Client: How does a binder grip a site where greasy side chains lie among charges of both signs? My target is the zinc finger DksA/TraR C4-type domain-containing protein from Candidatus Woykebacteria.

Target sequence: MEIEKIKENLIREKENLEKQIKYYQSEDPFLTEDRDMTSTLDDDITENEGHDRITAAKNELVAQLGKLNNALERVYQGTYGICTKCGTQISEERLSVMPTAQLCMDCEKSN

Starting minibinder, 94 residues: SDALVKEAGDKGVAILARIHKRLTAPSEKQIVARGLEGLNRAYAGAGDDAVKVPEDVIAFLRRLARENPQHRELIEEMIREFQRLRAEMIRLSN

In silico complex, binder last:
Amino acid sequence: MEIEKIKENLIREKENLEKQIKYYQSEDPFLTEDRDMTSTLDDDITENEGHDRITAAKNELVAQLGKLNNALERVYQGTYGICTKCGTQISEERLSVMPTAQLCMDCEKSN
Amino acid sequence: SDALVKEAGDKGVAILARIHKRLTAPSEKQIVARGLEGLNRAYAGAGDDAVKVPEDVIAFLRRLARENPQHRELIEEMIREFQRLRAEMIRLSN
């Protein structure tokens, strides 16, 4: 397992997620509209629906970013690829599909 | 047997890793990661029945294809690979 290549890939994915989060923050109608203008109830409902959809999408990206940060922290600590429950090596093939995996397949079984 | 169940799980991961490696689009890579989640559950539920591993993955993938019609072709490829694994596990179990 080439840990430096894994680290580079995790950093690249983290940067991509950070860009996406920033994009959703800039598209939030609560942040981009003049709130002191006269509005109707329908306008407020539409802004709330837009905000709710952006918030849900952003929250999912923030959760994924959290997993990436945890994986990078484990790279820094020298524990990347080691199952946090039993201490065995997580297979390289499993990590290739899910680089943020914290459990080996057998420990996932008991979740 | 426990040994065959582990083999089915390991071969299932290899299938997904091979497909994942050739993909470039993040949405497609995420679909394969969803397949790995299905494999984890199938492995957990198999007991000592190695054929059940690919069977349960196929069922999961059929549901995933219904939920993600834009990725149907990719998911059907995954299904075909797990159908081949199922056939192999049947042969090894006899």

Consultant: It has to cover the target's nonpolar Val97, Met98 and Met105 while accommodating Glu93, Arg94, Asp106, Glu108 and Lys109. The binder offers Val13, Ala17 and His20 from helix 1, and Leu36, Leu39, Asn40, Tyr43 and Ala44 from helix 2. All structures and effects on binding here are computed, not measured. Each design is compared with its parent, the best design so far.

Client: Does the A33P design retain less predicted affinity than the starting binder?

Consultant: Yes, far less is predicted. Ala33 only grazes the target's Val97 and Met98, but it sits in helix 2. Proline lacks the backbone hydrogen that a helix needs and may distort it. No reliable complex emerges.

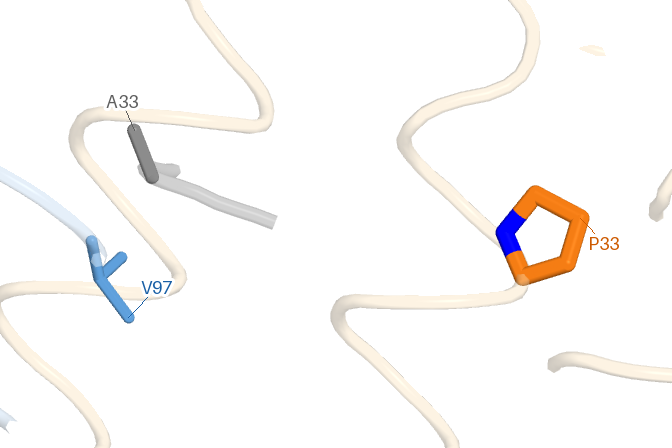
A33P laid onto the parent's pose near target Val97, with the old side chain gray, the new one orange and the target blue. Each close-up shows one of several predicted models, with close polar atoms joined by dashes; the text follows the consensus of the predictions, so the two can differ.

Client: What happens to binding if we go with L36F?

Consultant: Predicted binding gets much weaker. Leu36, on helix 2, rests against the target's Val97 and Met98. Phenylalanine is also nonpolar, but its rigid ring may not fit there. Its contacts are too uncertain to describe.

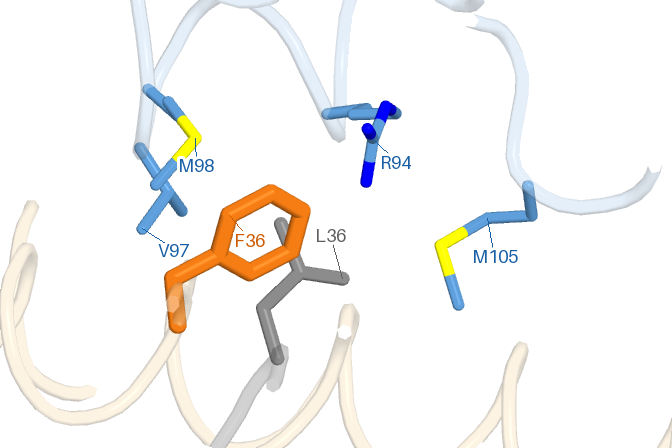
L36F with target Arg94, Val97, Met98 and Met105.

Client: Is it true that L36I, E37R and N40L together leave predicted binding unaffected?

Consultant: No, modelled binding drops sharply, and the binder has no dependable placement. The substitutions reshape Leu36, reverse a charge beside target Met98 and remove Asn40's hydrogen bond to target Arg94. Any of these could contribute.

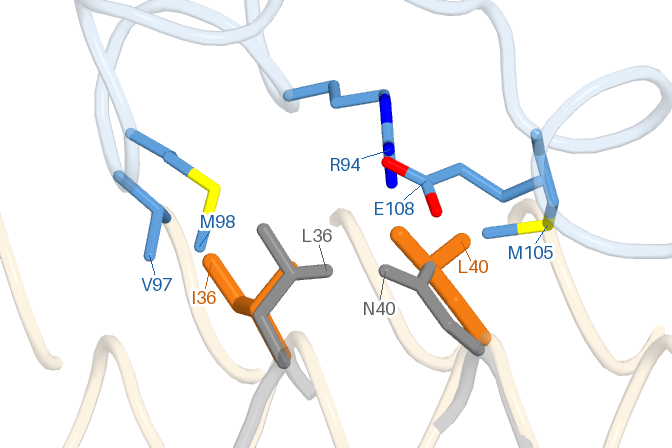
N40L and L36I laid onto the parent's pose, with target Arg94, Val97, Met98 and Glu108.

Client: Should N40V be avoided?

Consultant: No, it boosts predicted binding. Asn40 hydrogen-bonds to target Arg94 and leans on Glu108. Valine gives up that bond but lies against the target's Met105 as well as Glu108, while binder Leu39 eases off Met105. Nonpolar contact at position 40 seems to repay the loss. This design becomes the parent.

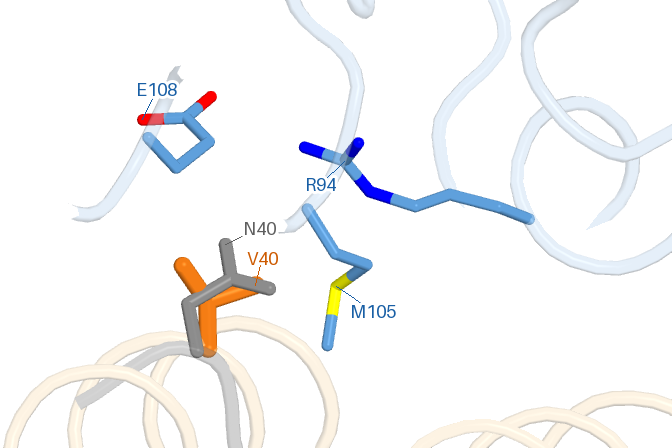
N40V with target Arg94, Met105 and Glu108.

Client: Is weaker binding predicted with H20N, V40K and Y43L?

Consultant: Yes, much weaker binding is expected, with no trustworthy arrangement. In the parent, His20 meets target Val97, and Tyr43 lies across the target's Met105 and Lys109 while hydrogen-bonding to Asp106. Leucine cannot make that bond, and Lys40 may repel target Arg94, but the effects cannot be separated.

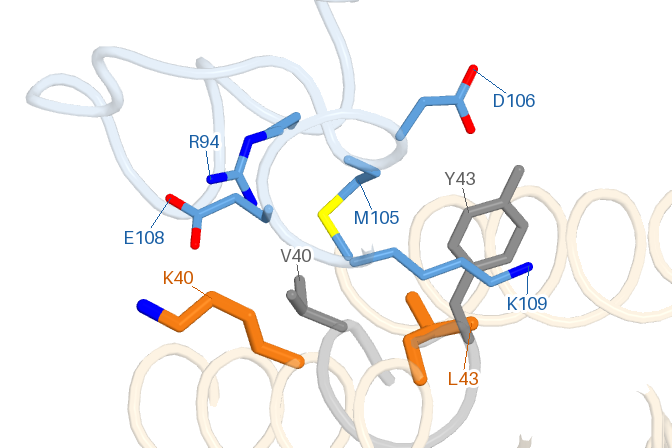
V40K and Y43L with target Arg94, Met105, Asp106 and Lys109.

Client: Does the D2P design retain less modelled affinity than the parent?

Consultant: No, it is predicted to retain about the same. Neither residue makes lasting contact with the target, and proline is often tolerated at the start of a helix, as here in helix 1. The parent stays.

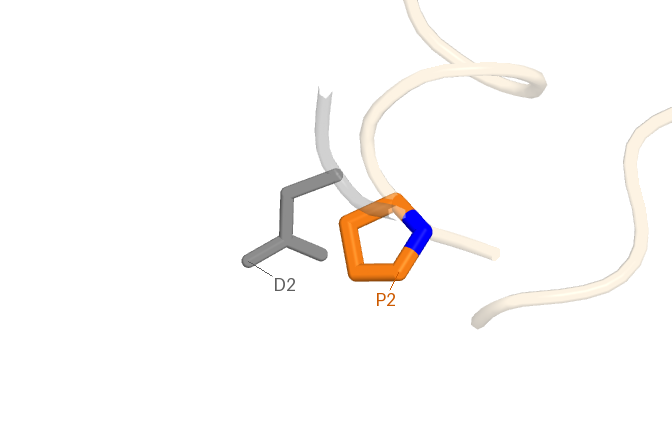
D2P, with no target residue close enough to draw.

Client: What happens if we go with E37D?

Consultant: Computed binding is roughly unchanged. Both acids merely brush target Met98 from helix 2, so their length appears to matter little. Glu37 stays.

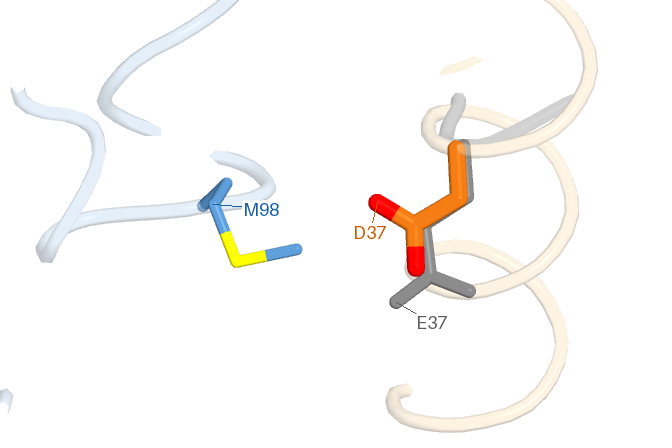
E37D with target Met98.

Client: Is it true that K6R leaves computed binding unaffected?

Consultant: Yes, essentially, in the prediction. Lys6 on helix 1 has no steady partner on the target, whereas arginine forms a salt bridge with its Asp106. Water may compete with that bridge enough to cancel any gain. The parent keeps Lys6.

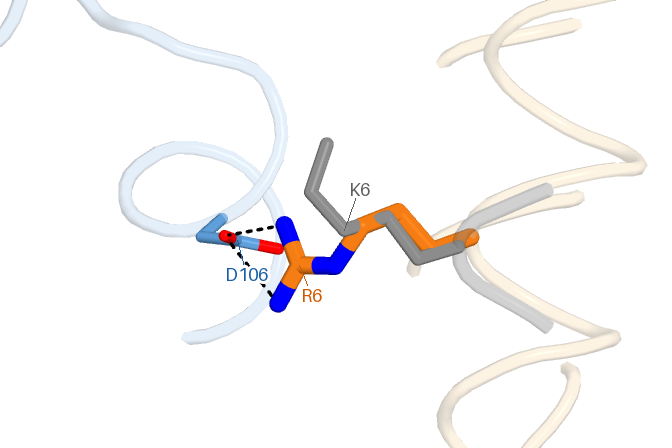
K6R with target Asp106.

Client: Should L36F be avoided now that the parent has Val40?

Consultant: Yes, predicted binding falls steeply again. Leucine's fit against the target's Val97 and Met98 gives way to an uncertain complex, so changing the neighbor one turn away apparently makes no room for the ring.

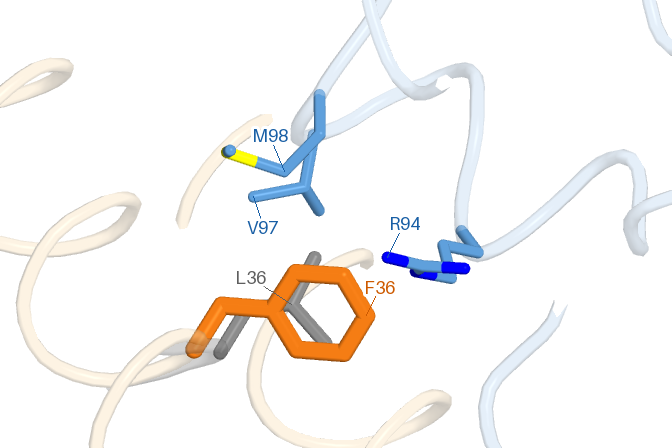
L36F with target Arg94, Val97 and Met98.

Client: Would the design with H20F, L36A and V40R be expected to bind less well?

Consultant: Yes, far weaker binding is predicted, and the new contacts cannot be trusted. Alanine probably leaves the target's Val97 and Met98 poorly covered, Arg40 brings positive charge near target Arg94, and Phe20 enlarges the ring facing Val97. None can be singled out.

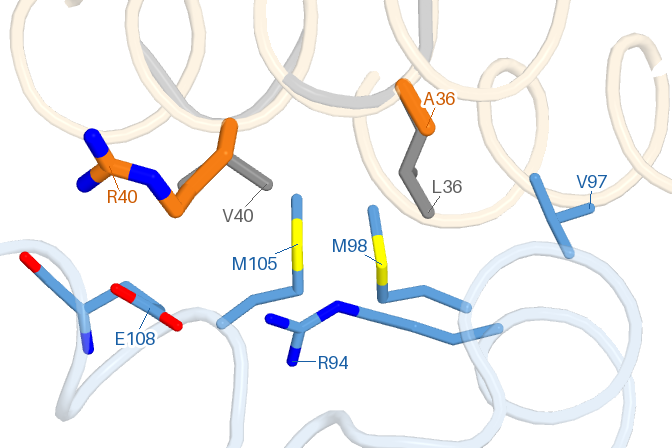
V40R and L36A laid onto the parent's pose, with target Arg94, Val97, Met98 and Glu108.

Client: Does the design with E37D, L39A and A44L retain less computed affinity?

Consultant: Yes, much less by prediction, with no settled placement. E37D is neutral alone, which points toward the other helix 2 substitutions. Leu39 only skims target Met105 but may support the binder's fold, and leucine may be too bulky where Ala44 meets target Lys109.

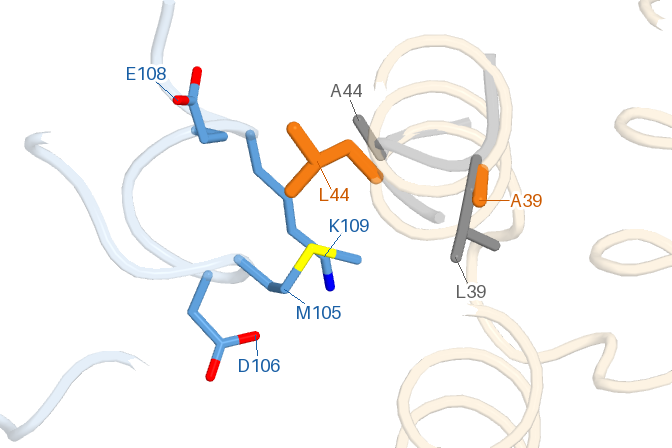
A44L and L39A laid onto the parent's pose, with target Met105 and Lys109.

Client: What happens with L36T, Y43L and A44M?

Consultant: Modelled binding gets far weaker, and the complex is unreliable. Threonine offers less nonpolar surface to the target's Val97 and Met98, Leu43 lacks the hydroxyl that reaches its Asp106, and Met44 may crowd its Lys109. Their individual shares are unknown.

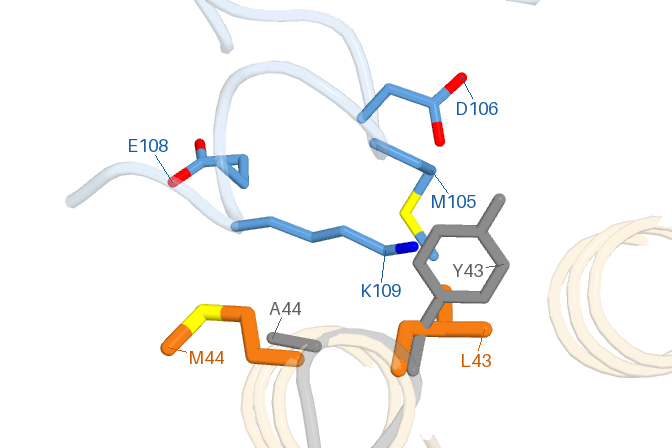
Y43L and A44M laid onto the parent's pose, with target Met105, Asp106 and Lys109.

Client: Is it true that K6R, V40D and R84E together leave modelled binding unaffected?

Consultant: No, predicted binding rises. Asp40 trades valine's contact with target Met105 for a salt bridge to Arg94, despite lying against the target's like-charged Glu108. Arg6 bridges to target Asp106, and His20 regains a hydrogen bond to the backbone of target Ser96 that the starting binder also makes. Position 84, on helix 4, stays out of contact. Since K6R alone is neutral, Asp40 is a plausible contributor, though it is not isolated. All three substitutions enter the new parent.

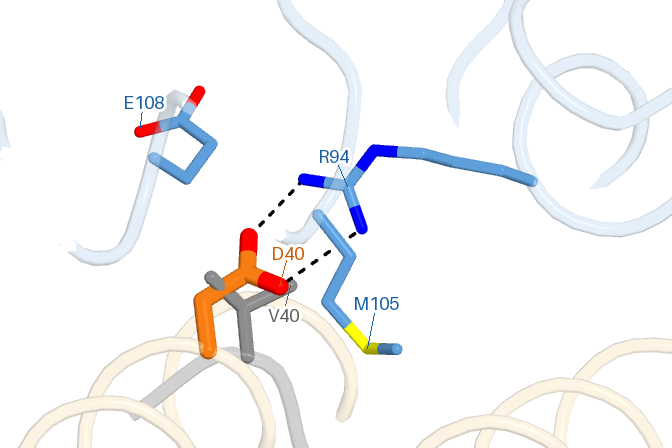
V40D with target Arg94, Met105 and Glu108.

Client: Should the combination of G9A, L16F and D40V be avoided?

Consultant: Yes, computed binding drops. Val40 recovers target Met105 but forfeits the bridge to Arg94. On helix 1, positions 9 and 16 still only graze the target's Met105 and Val97, respectively. The binder also loses His20's backbone bond, Tyr43's packing against target Asp106 and Ala44's against Lys109. New contacts from Glu37 to target Met98 and from Gly47's backbone to target Lys109 apparently do not compensate. This fits a useful Asp40 without proving it, and the parent stays.

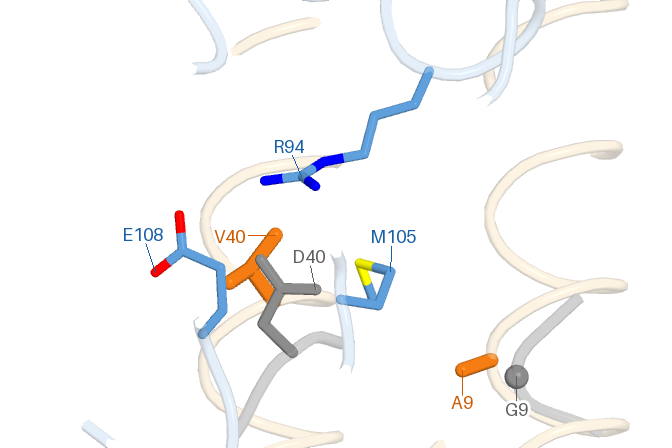
D40V and G9A with target Arg94, Met105 and Glu108.

Client: Would weaker binding be predicted from E7A, E37D and L92R?

Consultant: No, comparable binding is expected. Binder positions 7, on helix 1, and 92, on helix 4, have no lasting target contact before or after, and either acid at 37 just brushes target Met98. None is carried forward.

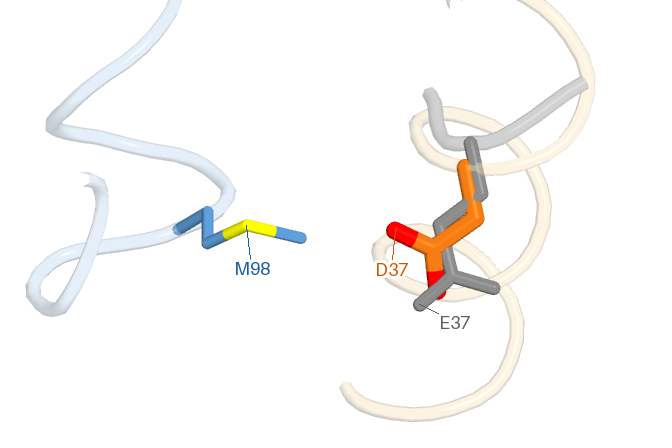
E37D with target Met98.

Client: Does the design with G9A, A33T and G38E retain less modelled affinity?

Consultant: No, its predicted affinity is about the same. Where Ala33 makes only glancing contact, threonine hydrogen-bonds to the backbone of target Val97 and rests on Met98. Ala9 and Arg6 settle against target Met105, while position 38 stays out of contact. The added contacts do not explain the lack of gain, and the parent is kept.

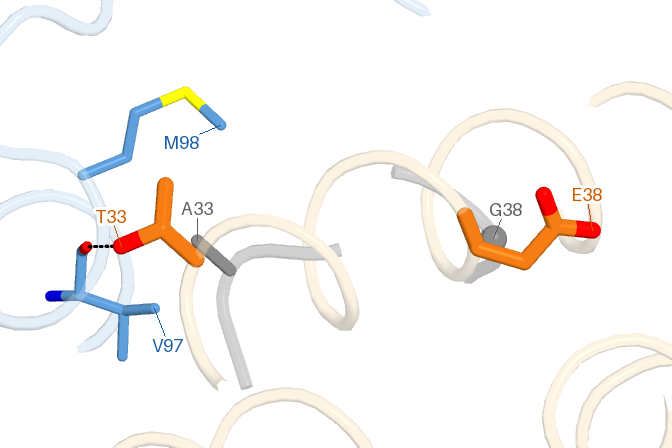
A33T and G38E with target Val97 and Met98.

Client: Which design is best overall?

Consultant: The one carrying K6R, N40D and R84E relative to the start. It is predicted to bind far better than the starting binder, with a confidently modelled interface.

Final sequence: SDALVREAGDKGVAILARIHKRLTAPSEKQIVARGLEGLDRAYAGAGDDAVKVPEDVIAFLRRLARENPQHRELIEEMIREFQELRAEMIRLSN

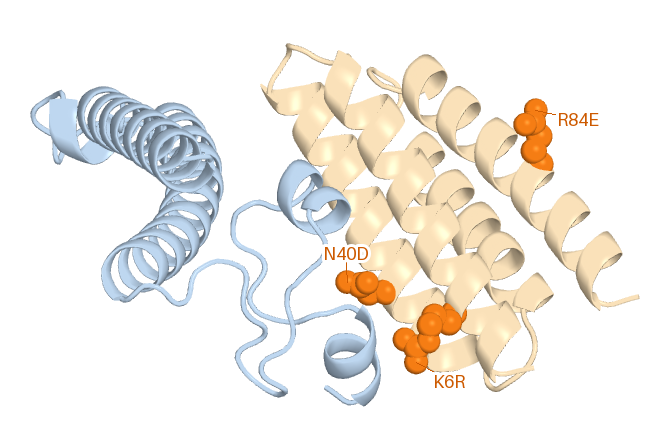
The final complex, with the target pale blue, the binder pale orange and the side chains changed by K6R, N40D and R84E as orange spheres.

Client: So what does this target want from a binder?

Consultant: The predictions favor a fitted nonpolar center with polar partners around it. On helix 2, that means leucine at 36 against the target's Arg94, Val97 and Met98, tyrosine at 43 to cover its Met105 and Lys109 and hydrogen-bond to Asp106, and a small alanine at 44. At 40, valine outperforms asparagine, while the best design has aspartate paired with target Arg94.

On helix 1, Val13 and Ala17 supply compact nonpolar surfaces against target Glu93, and His20 reaches the target's Ser96 and Val97. Arg6 pairs with target Asp106, though it brings no predicted gain alone. Positions 2, 7, 38 and 92 appear tolerant, and 37 accepts either acid.

The predictions most clearly disfavor proline at 33 and phenylalanine at 36. They also caution, from combined substitutions only, against other replacements for Leu36, changing His20 or Tyr43, trimming Leu39, enlarging Ala44, and putting leucine or a positive charge at 40.